# Nanobody variants against an MDMPI C-terminal domain-containing protein

The target is an MDMPI C-terminal domain-containing protein from Thermomonosporaceae.

Target sequence: MDDGRTPELRLAALAAHLSARRLDVGLDSRGLRVRKAQAKGHVEDTISCRVRPEDGGRLWYFTSGGEPIAPADRVTDAAVFVLGHLAGEGR

Starting nanobody, numbered sequentially along the chain: QVQLQESGGGLVQAGGSLRLSCAASGSISSKYRLTWYRQAPGKQREWVATMMSPGSLSYASSVEGRFTLSRDNAKNTVYLQMNSLKPEDTAVYYCNLFSGGSSYWGQGTQVTVSS

This is the structural model for those sequences.
């Protein structure tokens, strides 16, 4: 029942939502690299998607630091979190 | 509007314990995320632990087994019990509440662990 819901497909869905929000995104074997342009360079993080045992084994997105973002079936919530996360990184 | 008040920081010897509190005032959705972060001088802010309501708890690997989240729903307060403290736990600890599409921050509380 996680057939077409592989972590890679979930990261692709998030990539589409982040791209629509003007973030620079790249998907590779390490995860979803997201960048936001700043007046002086950029801020970035790499988002992963994996099973979260603490939530019944549902797929979740995570920051590079391991912070849980949102369930992968809540992609809009994940995108909002990532925007806020990158704003904090650039501070 | 929600206001957060952090408390419980202080000076403690290595191996000791502290309990931090993050008390929320105002109207809070039954669905929320409360997160502790910490920041030591000259370092980037570090994720410590997250409580999801409804949902589960998550801990950074550096604190798992030593720090424990809990809450008192009657007081709208989330606690971070910090045991077996180490000098590297020294930081300003911040709580962040995400609720109803909005993010709220506390003022921070200093934790200093002496060797």

All structures and binding outcomes here are computer predictions, not measurements.

## R33D and L57N

Q: What consequence do R33D and L57N have for the nanobody's binding?

A: Predicted binding becomes much weaker, and the starting design remains the template. The binder's Arg33, in CDR1, forms a salt bridge with target Glu67, hydrogen-bonds to the backbone of Pro68 and Ile69, and rests against Phe81. Leu57, in CDR2, only grazes the target. The variant cannot be placed reliably. Putting an acid near Glu67 is the likelier cause, though neither substitution is tested alone.

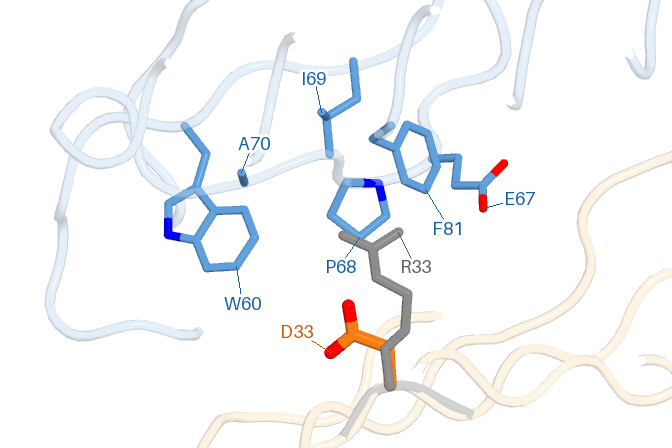
R33D on the template's pose near target Glu67, Pro68, Ile69 and Phe81, with the old side chain gray, the new one orange and target residues blue. Only one of the repeated predictions is pictured each time, with dashes for its possible hydrogen bonds; the text goes by what most predictions agree on, which may be fewer bonds.

## T50D

Q: Could T50D weaken the interaction?

A: Yes, severely in the prediction, so it is dropped. The binder's Thr50, in CDR2, lies at the edge of contact with target Glu67. With aspartate there, no dependable complex emerges, plausibly because the two acids repel.

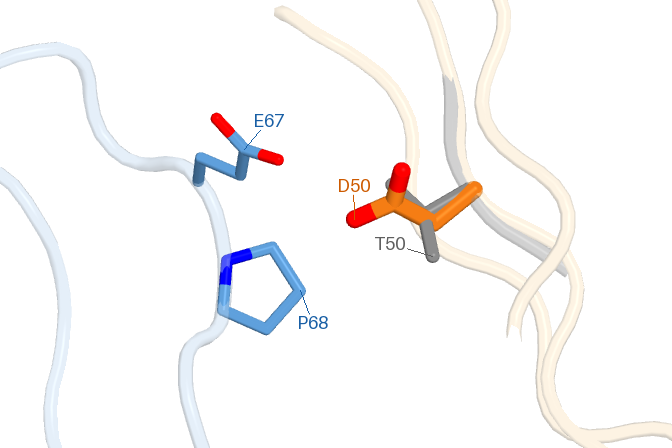
T50D on the template's pose, with target Glu67 and Pro68.

## F98Y

Q: Would F98Y tighten or loosen the grip on the target?

A: It is predicted to tighten it, and this variant becomes the template. Neither ring at this CDR3 position touches the target consistently, so the contacts do not explain the gain.

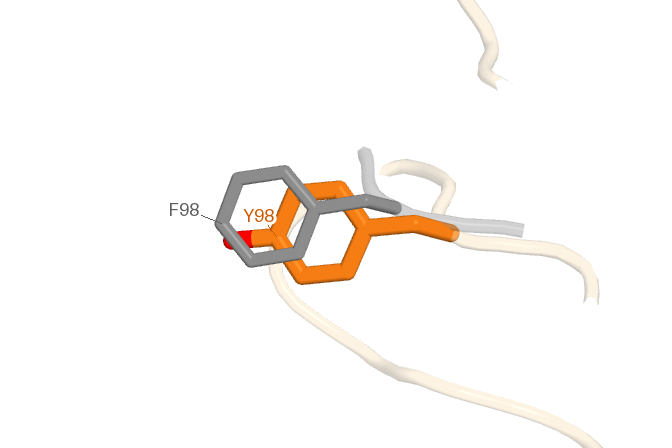
F98Y, with no target residue close enough to draw.

## L57E and S58N

Q: What do L57E and S58N do to binding?

A: Predicted binding weakens, and the template stays. In the binder's CDR2, Asn58 reproduces serine's hydrogen bond to target Arg52 and its contact with Pro68. Glu57 loses leucine's faint contacts with target Arg52 and Glu54. These small differences do not reveal which substitution is responsible.

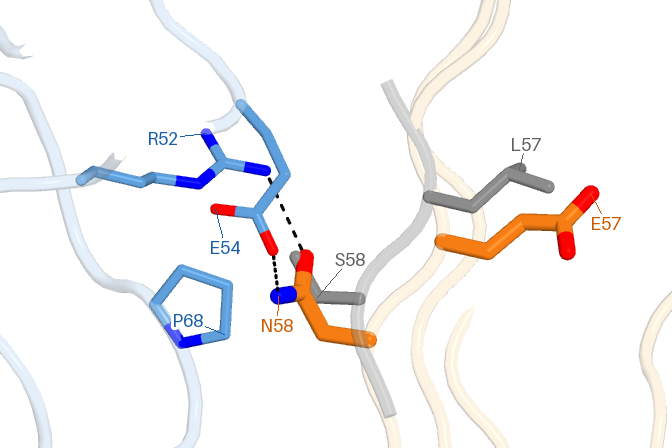
L57E and S58N, with target Arg52, Glu54 and Pro68.

## S58A

Q: Could S58A weaken the interaction?

A: Unlikely; it is predicted to strengthen it and joins the template. The binder's Ala58 gives up the hydrogen bond to target Arg52 but still lies against Pro68. A small nonpolar group may suit the proline ring better, and an exposed hydrogen bond often adds little because water competes for it.

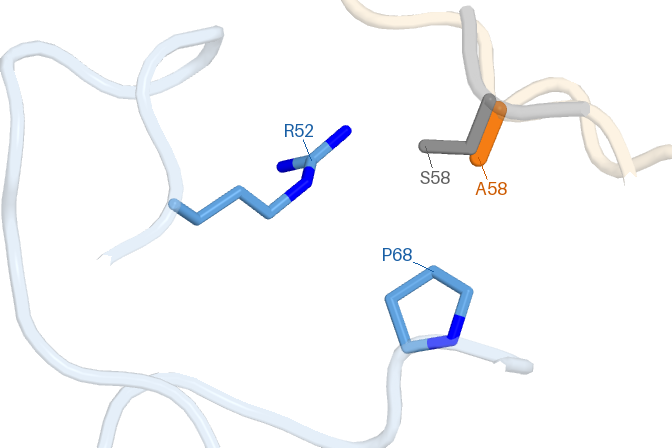
S58A, with target Arg52 and Pro68.

## T50I and Y98L

Q: Would T50I and Y98L tighten or loosen the grip?

A: They tighten it in the model, and both carry forward. The binder's Ile50 meets target Pro68, where threonine only brushed Glu67, and Leu98 reaches target Phe81, which tyrosine did not steadily touch.

The nanobody also shifts. Its Met52 gains target Ala70, Pro71 and Asp77, while its Trp47 leaves Gly66 and its Ser56 loses a hydrogen bond to Arg52. Added hydrophobic contact probably helps, but the credit cannot be divided.

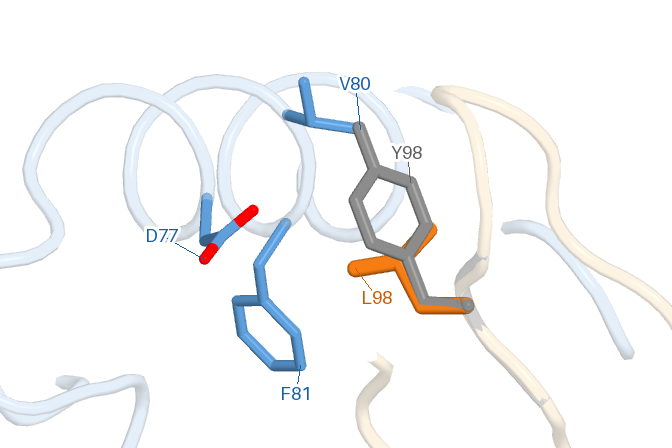
Y98L, with the old binder laid onto the new pose beside target Asp77, Val80 and Phe81.

## A58F

Q: What consequence does A58F have for binding?

A: Predicted binding becomes much weaker, so Ala58 stays. Alanine lightly touches target Arg52 and Pro68, while the new ring presses against Arg52 and Trp60. Meanwhile the binder's Ser56 loses target Asp55 and Trp60, and its Met52 loses Asp77. The bulky ring seems to displace its CDR2 neighbours.

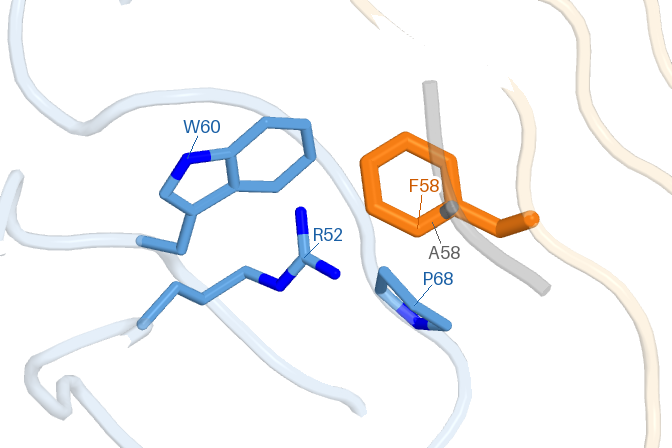
A58F, with target Arg52, Trp60 and Pro68.

## L98P

Q: Could L98P weaken the interaction?

A: Yes, the predicted loss is large, and Leu98 is kept. This binder leucine sits against target Phe81, whereas the proline variant finds no convincing placement. Proline restricts the backbone and lacks an amide hydrogen, so it may distort CDR3.

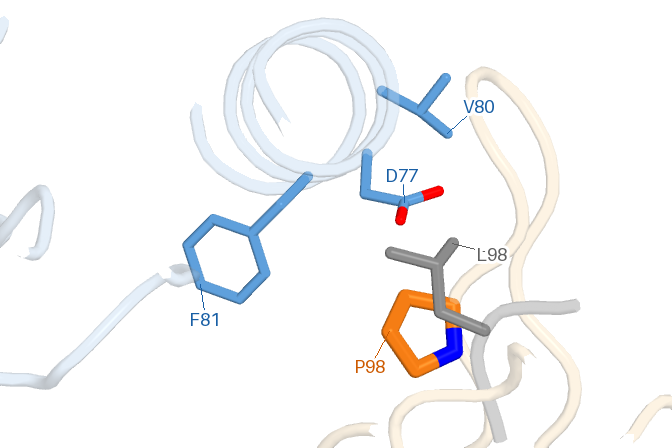
L98P on the template's pose, with target Asp77, Val80 and Phe81.

## M52V and S56D

Q: Would M52V and S56D tighten or loosen the grip?

A: They are expected to tighten it, and both enter the template. In the binder's CDR2, Val52 keeps methionine's contacts with target Trp60 and Ala70, gives up Pro71, Arg74 and Asp77, and gains Phe81. Asp56 trades serine's hydrogen bonds to target Asp55 and Arg58 for salt bridges with Arg58 and Arg74, while touching Trp60 and Pro71.

Elsewhere, the binder's Lys31, Arg33 and Ala58 gain target Asp77, Ile69 and Trp60 respectively, and its Ser103 and Trp105 lose Glu89. The two arginines may outweigh repulsion from nearby Asp55, although valine could equally contribute.

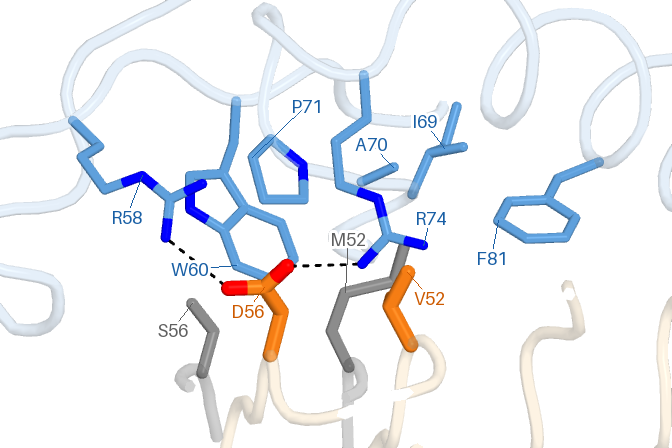
M52V and S56D, with target Arg58, Trp60, Ala70, Pro71, Arg74 and Phe81.

## S102Y

Q: How does S102Y affect binding?

A: Predicted binding falls sharply, and the template is unchanged. The binder's Ser102, in CDR3, just reaches Gly84 on a target helix. With tyrosine, the model cannot settle on a complex, perhaps because there is no room for a ring so near the helix.

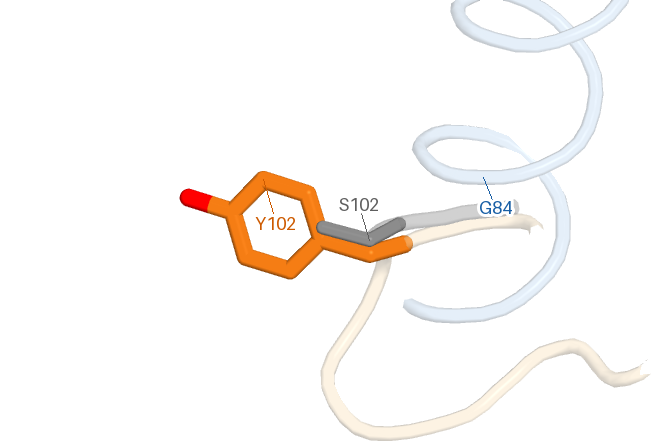
S102Y on the template's pose, with target Gly84.

## Y32F and A58D

Q: Could Y32F and A58D weaken the interaction?

A: Yes, they likely weaken it, and neither is kept. The binder's residue 32, in CDR1, skims target Phe81 with either ring. Asp58 forms a salt bridge with target Arg52 but loses alanine's contacts with Trp60 and Pro68, and the binder's Pro54 gains a backbone hydrogen bond to Arg74. The new polar contacts may not repay the lost nonpolar ones, though Y32F could share the blame.

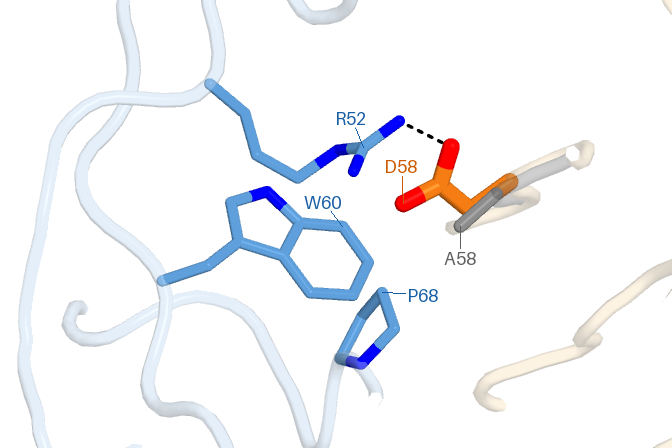
A58D, with target Arg52, Trp60 and Pro68.

## D56R and L57F

Q: Would D56R and L57F tighten or loosen the grip?

A: They loosen it greatly in the prediction and are discarded. The binder's Asp56 pairs with target Arg58 and Arg74, and the backbone of Leu57 hydrogen-bonds to target Arg52. The variant has no trustworthy bound arrangement. An arginine facing two others should be repelled, but the phenylalanine's part is unknown.

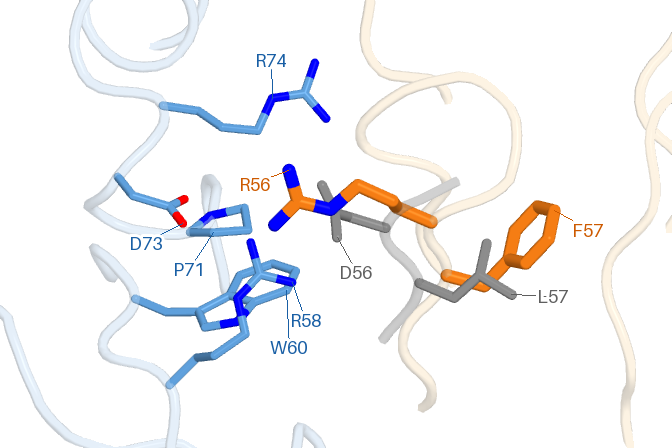
D56R and L57F on the template's pose, with target Arg58, Trp60, Pro71 and Arg74.

## K31Y

Q: What consequence does K31Y have for binding?

A: Predicted binding becomes weaker, so Lys31 stays in the binder's CDR1. Both side chains touch target Asp77, and tyrosine removes a positive charge near target Arg74, which might seem helpful. The contacts give no clear reason for the loss, though lysine's charge may complement Asp77.

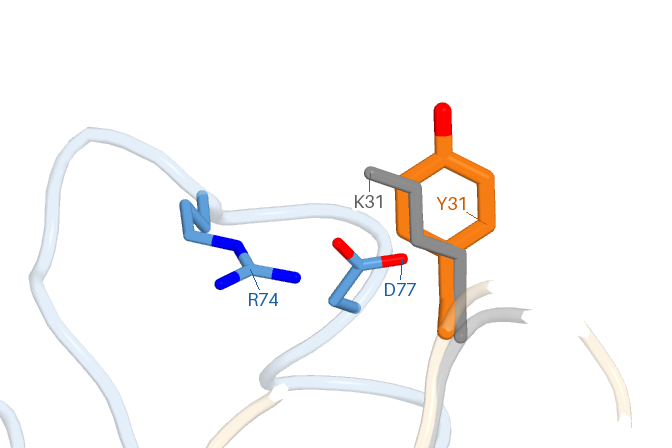
K31Y, with target Arg74 and Asp77.

## R33L and L98V

Q: Could R33L and L98V weaken the interaction?

A: Yes, a steep drop is predicted, and the template stands. No reliable complex is found. Leucine at binder position 33 cannot make arginine's bonds to target Glu67 and the backbone of Pro68 and Ile69. Valine has less reach than Leu98, which now spans target Phe81, Gly84 and His85. Either loss could matter.

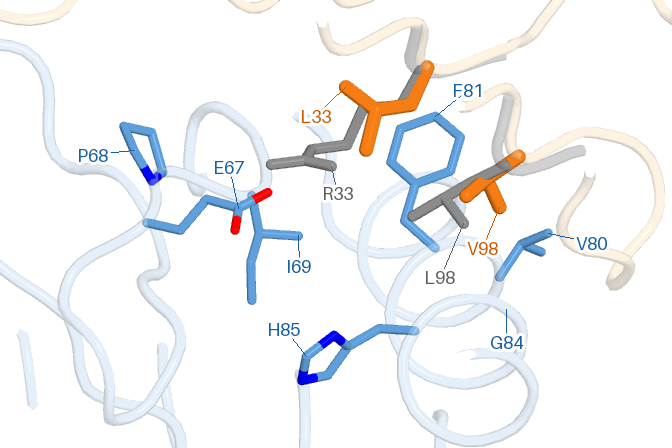
R33L and L98V on the template's pose, with target Glu67, Pro68, Ile69, Phe81, Gly84 and His85.

## L98Y and G100Y

Q: Would L98Y and G100Y tighten or loosen the grip?

A: The modelled grip is far looser, and both are rejected. In the template, the binder's Leu98 lies along the target helix at Phe81, Gly84 and His85, and Gly100 grazes Val80. The variant's position is uncertain. Tyr98 was favorable before the nanobody shifted, so the trouble may be the new setting or the loss of a small, flexible glycine.

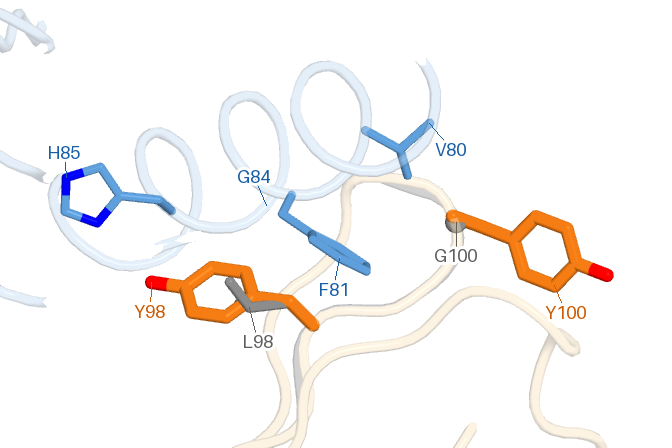
L98Y and G100Y on the template's pose, with target Val80, Phe81, Gly84 and His85.

## L57K

Q: What does L57K do to binding?

A: Predicted binding becomes much weaker, and Leu57 remains. The binder's backbone hydrogen bond to target Arg52 disappears, leaving lysine in only faint contact with Arg52 and Trp60. The binder's Lys31 and Val52 also lose target Asp77 and Phe81. A positive charge near Arg52, or the loss of leucine's support for the loop, may unsettle CDR2.

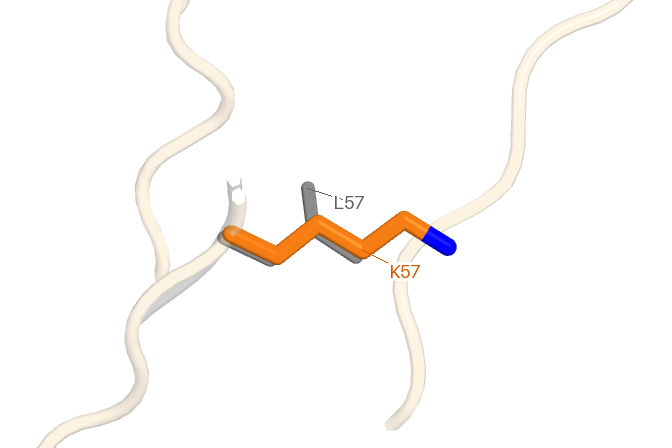
L57K, with no target residue close enough to draw.

## R33Y and L57E

Q: Could R33Y and L57E weaken the interaction?

A: Yes, heavily in the model, so neither is adopted. The variant cannot be docked with any certainty. Tyrosine cannot replace the salt bridge from the binder's Arg33 to target Glu67, and glutamate may disturb the backbone bond from position 57 to target Arg52. Their effects cannot be separated.

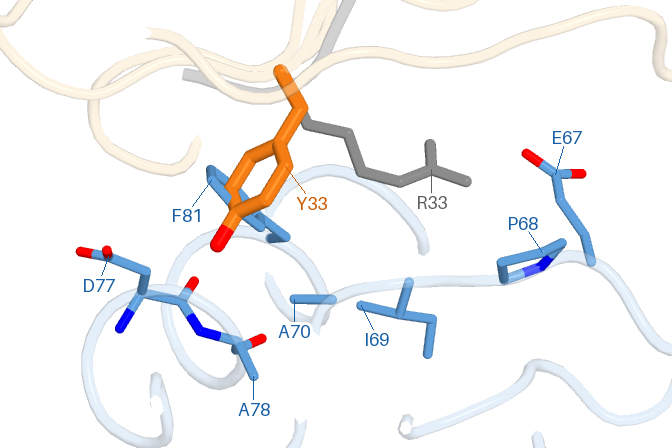
R33Y on the template's pose, with target Glu67, Pro68, Ile69 and Phe81.

## D56F and G100I

Q: Would D56F and G100I tighten or loosen the grip?

A: They are predicted to loosen it greatly, and the template is retained. No credible bound position emerges. Phenylalanine at binder position 56 cannot form aspartate's salt bridges with target Arg58 and Arg74, and isoleucine may crowd target Val80, which Gly100 only brushes. Either could account for the result.

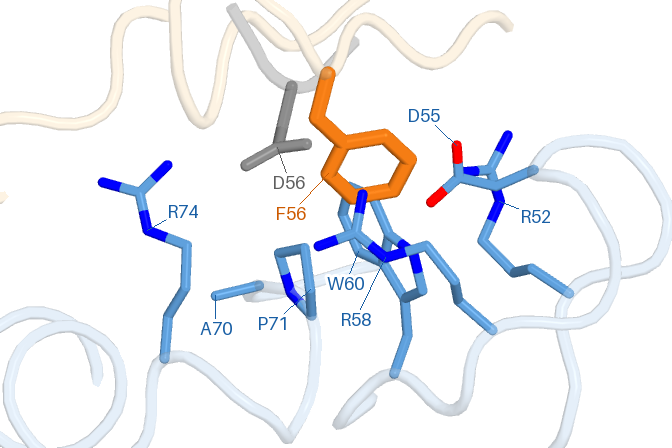
D56F on the template's pose, with target Arg52, Asp55, Arg58, Trp60 and Arg74.

## The resulting design

The best design comes from the M52V and S56D variant and also carries T50I, S58A and F98L. It is predicted to bind far better than the starting nanobody, with a confidently modelled interface.

Final sequence: QVQLQESGGGLVQAGGSLRLSCAASGSISSKYRLTWYRQAPGKQREWVAIMVSPGDLAYASSVEGRFTLSRDNAKNTVYLQMNSLKPEDTAVYYCNLLSGGSSYWGQGTQVTVSS

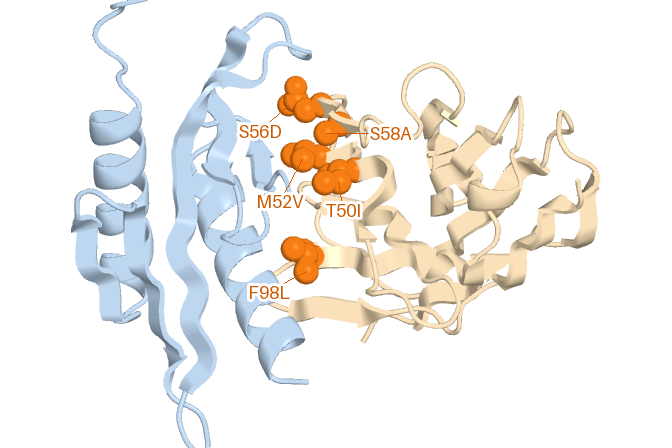
The final complex, with the target pale blue, the binder pale orange and side chains that differ from the start as orange spheres.

## What this target wants from a binder

The predictions favor a nonpolar core flanked by matched charges. The binder's Ile50, Val52, Ala58 and Leu98 cover target Trp60, Pro68, Ala70 and Phe81. Position 58 does best small and nonpolar, even at the cost of a bond to target Arg52. The framework's Tyr37 and Trp47, never varied, add contacts around target Glu67 and Pro68.

The favored charges are arginine at binder position 33, facing target Glu67, and aspartate at 56, between target Arg58 and Arg74. Every variant replacing either fares far worse in the model, although each also carries a second substitution. Lys31 and Leu57 are worth keeping too, and the binder's backbone at Ser53, Leu57 and Gly101 hydrogen-bonds to target Arg74, Arg52 and Gly84 respectively.

The predictions argue against aspartate at binder position 50, lysine at 57, an aromatic ring at 31, 58 or 102, and proline at 98. Bulk at 100 also looks risky, though it appears only in paired substitutions.